# A nanobody against a Photobacterium carrier domain

How do you hold on to a surface that is part grease and part acid? That is the problem posed by this site on a carrier domain-containing protein from Photobacterium. Its M44, V47, P63 and F67 offer nonpolar surface, while D42, E54, E60, D62 and D68 carry negative charge. A binder must cover the first group without stripping water from the second and giving nothing back.

Here is the target: MKGSTMNKAEIINELCQYLETEVEDFCRETHLDTSFSRLGLDSMGHVQLSAILEKHTGQEIDPTLGFDYPTINSLINHLFSTAEEPANAL

And here is our starting nanobody: QVQLQESGGGLVQPGGSLRLSCAASGSIPDIDLVGWYRQVPGKERELVATILGESYRKFADSARGRFTISRGNAKNTVYLQMNNLKPEDTAVYYCWSVGGRSPGSRTWGQGTQVTVSS

The two are predicted to dock like this:
């Protein structure tokens, strides 16, 4: 893959590092499936998550993605599972 | 809860311009994320533009250099200025907003059709 190989662990690490600065009690061992809403992330926080993802993927990332995939694991699964829609039953 | 109403869609020739308006039923706080999606039938909705306060604006690559997003003076309106329109811009355009603190609800408008055709 030219440009970079998307490294799941690197992306998770940077997302967690950011959340550790924004969310007082964030714990990367237990909060990978906790919703951003429950963690108290605000709109600027969602913008920053998307910026982190853009930096690692080299692609445009919707700043609202964390509303559709509202946990670290769901974001990562979406990014790595496929380029196509999950529901492709046309 | 804020209600959103889009307007300004219509039929326009390639190279033309349209200005979409999103009127909110109340003031849209500066800390709310507000923007525009568009959807072509059979495809996913895609982000067109987003605005947060005075410091953050983001545009889809497909809109780069052609679209601008702004807030009205009364803070209850968001505008999408679309210039140099192309047939690929044909879609239903939706305004949306999300609360600035731990967003509990996403609000969508009804959509306005934009058709770019000769």
């Amino acid at each position: 893959m030219k440009g970079s190989t998307m490294n799941k662990a690197e992306i998770i690490n940077e997302l967690c590092q950011y959340l550790e600065t924004e969310v007082e009690d964030f714990c990367r061992e237990t909060h990978l499936d906790t919703s951003f809403s429950r963690l108290g992330l605000d709109s600027m926080g969602h913008v920053q998550l998307s910026a982190i993802l853009e930096k690692h993927t080299g692609q445009e990332i919707d700043p609202t993605l964390g509303f559709d995939y509202p946990t670290i694991n769901s974001l990562i699964n979406h990014l790595f599972s496929t380029a196509e829609e999950p529901a492709n039953a046309l | 809860q804020v209600q959103l109403q889009e307007s300004g869609g219509g039929l326009v020739q390639p190279g033309g311009s349209l200005r979409l308006s999103c009127a909110a039923s109340g003031s849209i706080p500066d800390i709310d994320l507000v923007g525009w999606y568009r959807q072509v039938p059979g495809k996913e909705r895609e982000l067109v533009a987003t605005i947060l306060g005075e410091s953050y604006r983001k545009f889809a690559d497909s809109a780069r250099g052609r679209f601008t997003i702004s807030r009205g003076n009364a803070k209850n309106t968001v505008y999408l200025q679309m210039n140099n329109l192309k047939p690929e811009d044909t879609a239903v355009y939706y305004c949306w907003s999300v609360g600035g603190r731990s967003p509990g609800s996403r609000t969508w408008g009804q959509g306005t059709q934009v058709t770019v055709s000769s």

Numbering runs sequentially along each chain, with no antibody scheme. All structures and outcomes come from prediction, and real binding may differ. We make each mutant from the best design so far, called the reference, and changes carry forward only when it is replaced.

## L52G, Y56E and P103Q

In the binder's CDR2, L52 rests on the target's S43 and M44, and Y56 on V47. In CDR3, P103 grazes the target's S37 and F67. Together, these changes appear to impair predicted binding. No reliable pose emerges, perhaps because glycine and glutamate leave nonpolar surface uncovered.

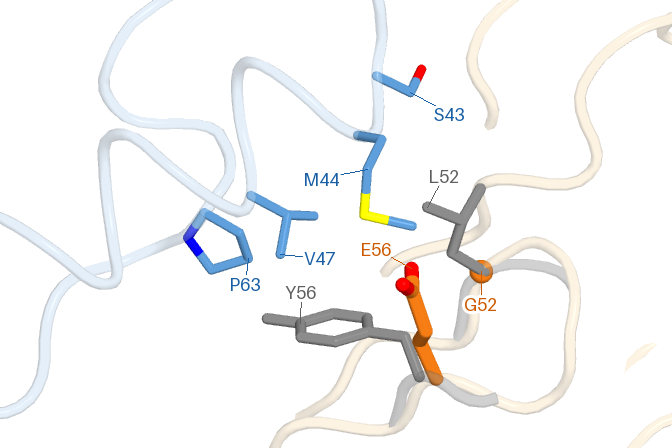
Y56E and L52G, overlaid on the earlier pose near target S43, M44, V47 and P63, with old side chains gray, new ones orange and target residues blue. These views use one predicted model apiece and draw its polar contacts as dashes; the discussion ignores those that don't recur across predictions.

## T50I, L52M and R106Y

Binder T50, in CDR2, lies against the target's P63, and L52 against S43 and M44. R106, in CDR3, forms a salt bridge with the target's D68. For this trio we compute weaker binding, with no dependable pose. Tyrosine cannot replace that charge pair, though any of the changes could be responsible.

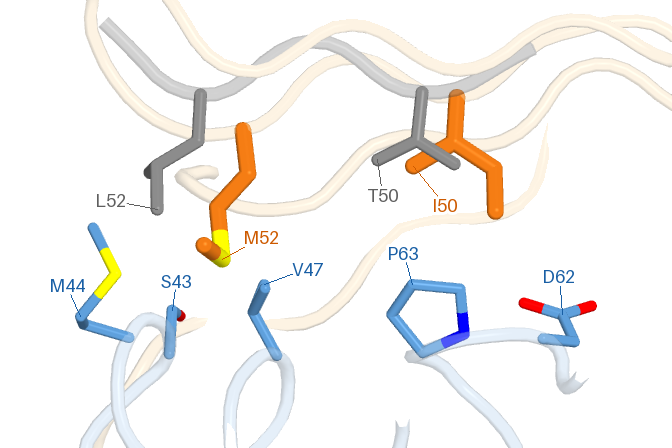
L52M and T50I near target S43, M44, V47, D62 and P63.

## S102L

S102, in CDR3, only brushes the target's S37. Make it leucine, and the complex is expected to form about as readily, so we keep the reference. The leucine finds no lasting partner, suggesting it adds no useful packing. Elsewhere, binder Y37 loses its hydrogen bond to the target's D62.

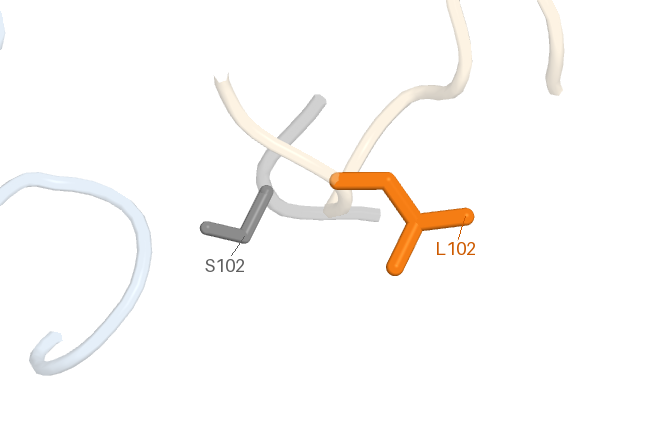
S102L, with the old binder overlaid on the new pose and no target residue near enough to draw.

## T50Q

Now we change only T50, which sits against the target's P63. Glutamine appears to impair predicted binding, and the pose becomes uncertain. A flexible polar amide may be a poor partner for the proline ring.

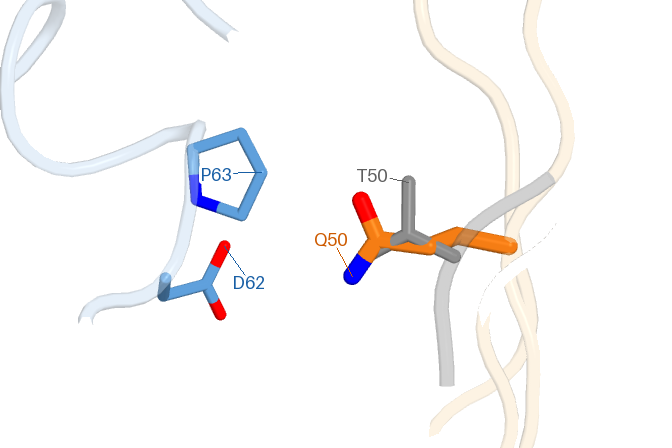
T50Q near target D62 and P63.

## L52F, G99R and P103E

Binder L52 covers the target's S43 and M44. In CDR3, G99 skims the target's S43, and P103 skims S37 and F67. The computed result is weaker binding. With no trustworthy pose, we cannot separate the added bulk from the new charges or altered loop flexibility.

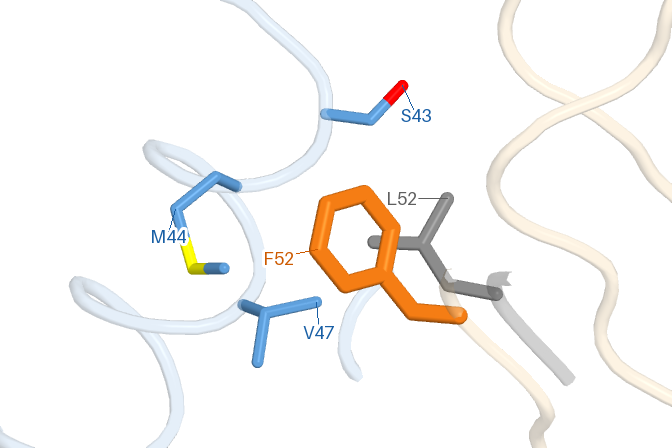
L52F near target S43, M44 and V47.

## G100H

G100, in CDR3, lies just within reach of the target's D42 and S43. With histidine here, the complex should form about as readily in the model, and the reference stays. The ring merely grazes D42, so there seems to be room for a side chain, but this one gains little.

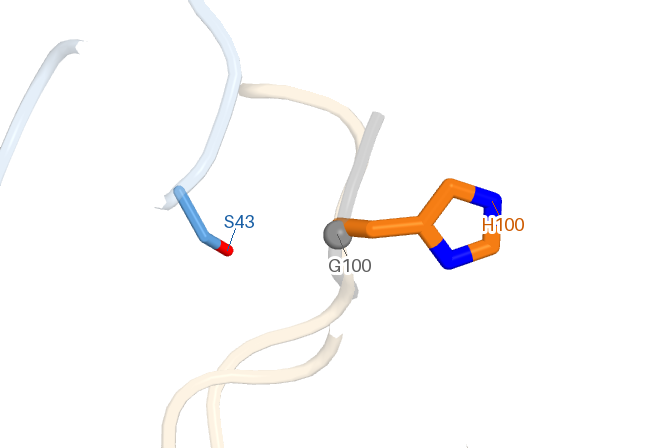
G100H near target S43.

## L33F

L33, in CDR1, lightly touches the target's S43, V47, P63, T64 and F67. Phenylalanine appears to improve predicted binding, and this mutant becomes the reference.

The ring now presses against all those residues and H46 as well. Binder Y56 also reaches the target's P63, and the G100 backbone hydrogen-bonds to its S43. The likely lesson is that a broad, flat side chain fills a space that leucine occupies only loosely.

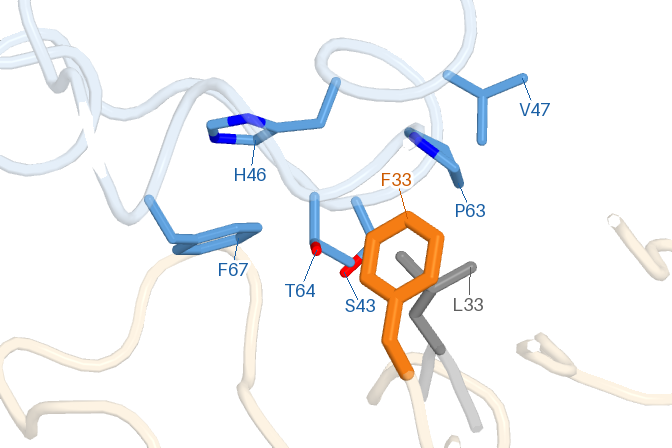
L33F among target S43, H46, V47, P63, T64 and F67.

## D32S, F33T and W96H

D32, in CDR1, brushes the target's S43, next to the well-packed F33. W96, in CDR3, leans on the target's T64. Here we compute much weaker binding and get no reliable pose. Shrinking both aromatic residues plausibly hollows out the interface, although losing the aspartate may matter too.

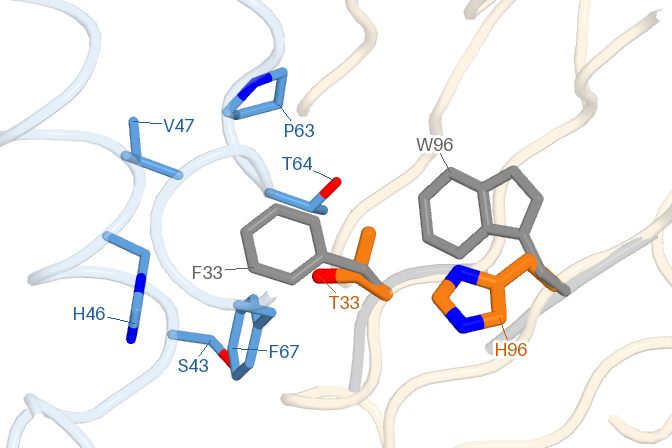
F33T and W96H, overlaid on the earlier pose near target S43, H46, V47, P63, T64 and F67.

## T50Y, F59V and R101A

Binder T50 meets the target's P63, and F59, also in CDR2, grazes E60. R101, in CDR3, lies against the target's G40 and hydrogen-bonds to its backbone. With these changes, the complex is predicted to form less readily.

Y50 still contacts P63, but V59 and A101 have no steady partners. Binder Y56 and K58 both lose P63, and K58 loses its salt bridge to the target's E54. Perhaps the tyrosine displaces its neighbors, though the missing arginine could also contribute.

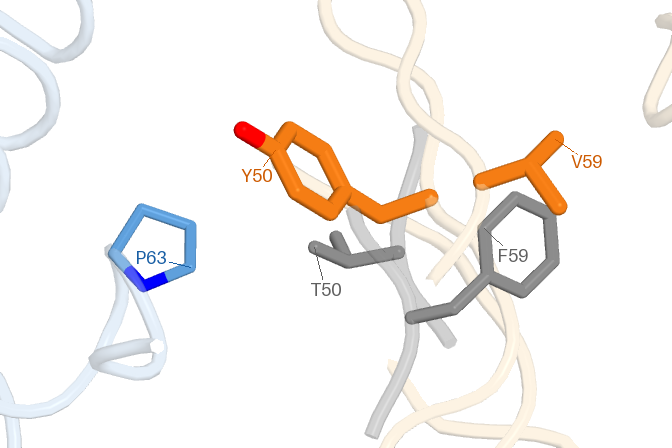
T50Y and F59V, shown with target P63.

## D32L

Binder D32 makes only glancing contact with the target's S43. Leucine here appears to impair predicted binding severely, leaving no credible pose. So light a contact does not explain this. The aspartate may help shape CDR1, and with it the placement of F33.

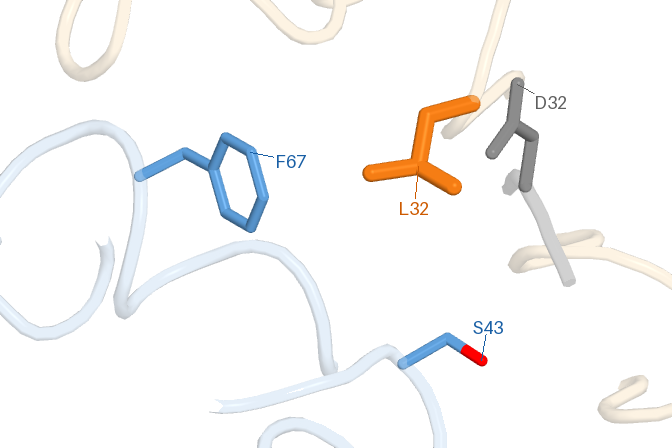
D32L near target S43 and F67.

## F33L, G99N and G100V

Binder F33 fills the space around the target's H46, V47 and F67. G99 skims the target's S43 and F67, and the G100 backbone bonds to S43. We compute weaker binding for this mutant.

L33 packs only against F67, which N99 just grazes. V100 lies against D42, S43 and F67, without the hydrogen bond. Binder D61 gains packing on the target's E60, while Y56 loses P63. The new contacts probably cannot make up for the missing ring.

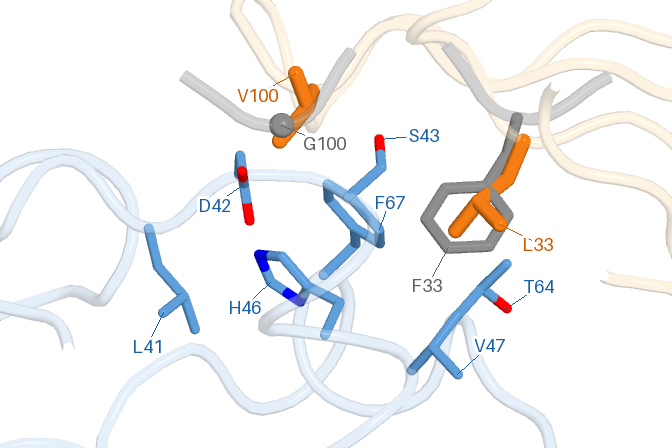
F33L and G100V near target L41, D42, S43, H46, V47, T64 and F67.

## P29S, F33L and G100V

P29, in CDR1, has no steady partner, while F33 has its broad contacts and G100 its backbone bond to the target's S43. Change all three, and the complex is expected to form less readily.

This time L33 rests on the target's S43 and V47, neither S29 nor V100 holds a contact, and Y56 again loses P63. Leucine seems able to cover only part of what phenylalanine spans.

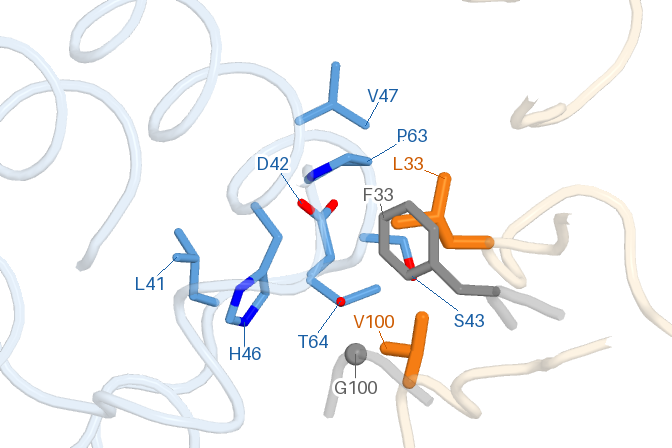
F33L and G100V near target L41, D42, S43, H46, V47, P63 and T64.

## T50P, F59A and R106Q

Binder T50 contacts the target's P63, and F59 brushes E60. R106 pairs with the target's D68 and hydrogen-bonds to T64, including its backbone. These changes appear to impair predicted binding greatly, and no firm pose remains. Glutamine gives up the charge and proline may distort the binder's strand, but we cannot divide the blame.

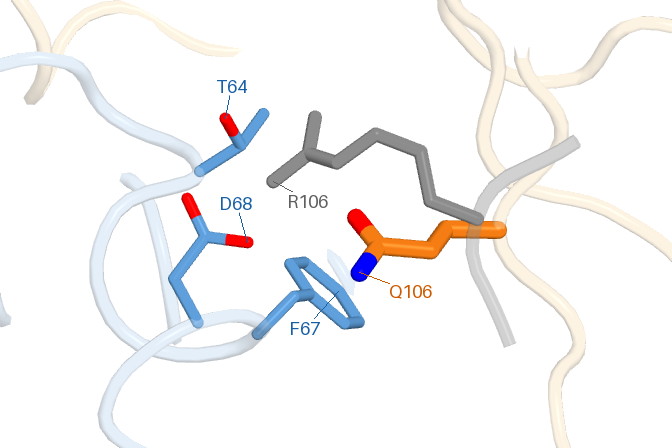
R106Q, overlaid on the earlier pose near target T64, F67 and D68.

## I31D, F59V and G100N

I31, in CDR1, and G100 both use their backbones to hydrogen-bond to the target's S43, while F59 grazes its E60. We compute much tighter binding, and this mutant becomes the reference.

D31 keeps its backbone bond and adds a side-chain bond to the backbone of S43, despite the like charge of the target's D42 nearby. N100 trades S43 for a bond to the target's L41 backbone. V59 still only grazes E60, on which binder D61 now packs. Short polar side chains suit exposed backbone, so D31 and N100 are plausible contributors, but neither is tested alone.

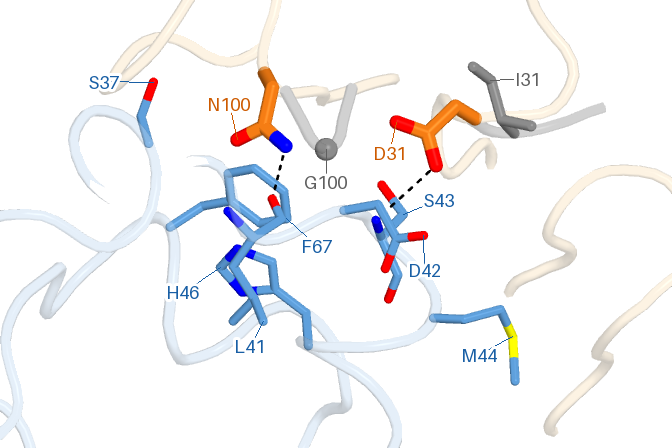
G100N and I31D near target S37, L41, D42, S43, M44, H46 and F67.

## Y56K

Binder Y56 spans the target's V47 and P63. With lysine instead, the complex is predicted to form less readily. The new side chain lies against the target's M44 and leaves both former partners. Even on an acidic target, this spot seems to prefer a ring to a positive charge.

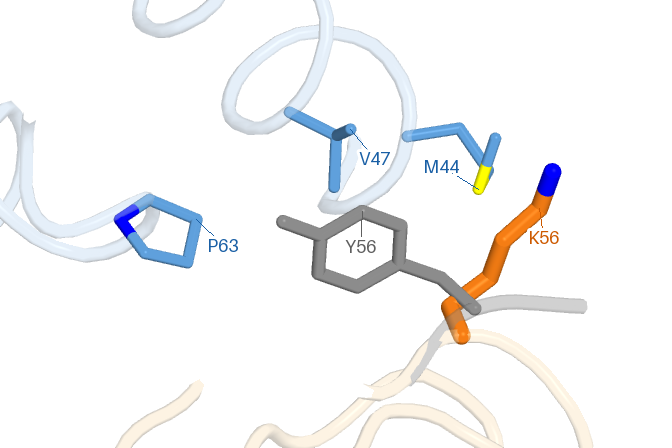
Y56K near target M44, V47 and P63.

## F33S, T50R and S55T

Binder F33 and T50 both contact the target's P63, with F33 reaching across to H46 and F67. S55, in CDR2, brushes the target's M44. This combination appears to impair predicted binding sharply, with no convincing pose. Removing the ring and placing a charge beside nonpolar surface could both be costly.

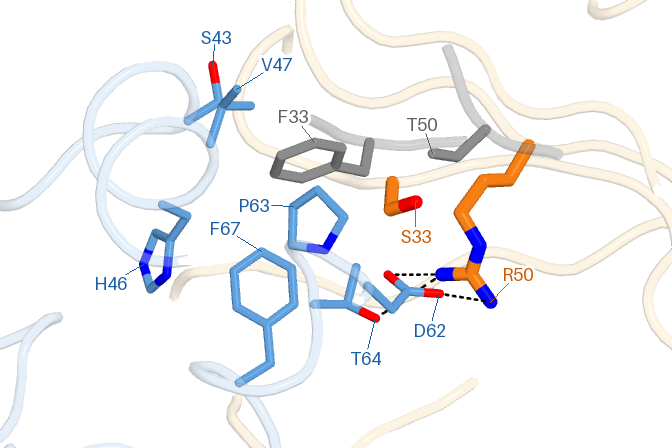
F33S and T50R near target S43, H46, V47, D62, P63, T64 and F67.

## What this target wants

Our best design carries I31D, L33F, F59V and G100N. It has a confidently modelled interface and is predicted to bind far better than the start.

Its sequence is: QVQLQESGGGLVQPGGSLRLSCAASGSIPDDDFVGWYRQVPGKERELVATILGESYRKVADSARGRFTISRGNAKNTVYLQMNNLKPEDTAVYYCWSVGNRSPGSRTWGQGTQVTVSS

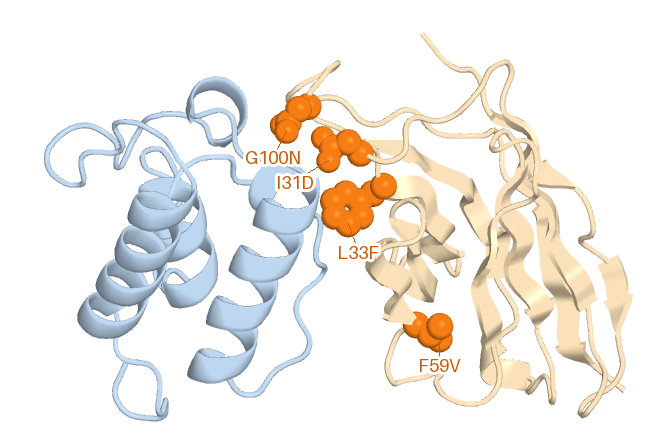
The final complex, with the target pale blue, the binder pale orange and side chains that differ from the start as orange spheres.

The predictions favor an aromatic center. Binder F33 fills the space among the target's S43, H46, V47, P63, T64 and F67, and Y56 covers V47 and P63. Single changes support both. Around them, the binder keeps compact T50 on P63, L52 on M44, and W96 and V98 near T64 and F67.

At the rim, the predictions favor matched polar groups. Binder D31 and N100 bond to the target's backbone at S43 and L41, Y37 bonds to D62, K58 pairs with E54 and E60, and R106 with D68. Evidence here comes from combined changes or modelled contacts alone.

They argue against shrinking F33, putting charge at 56, or replacing T50 or D32, however slight the aspartate's contact looks. Extra bulk without a partner, as at 102, brings no predicted gain.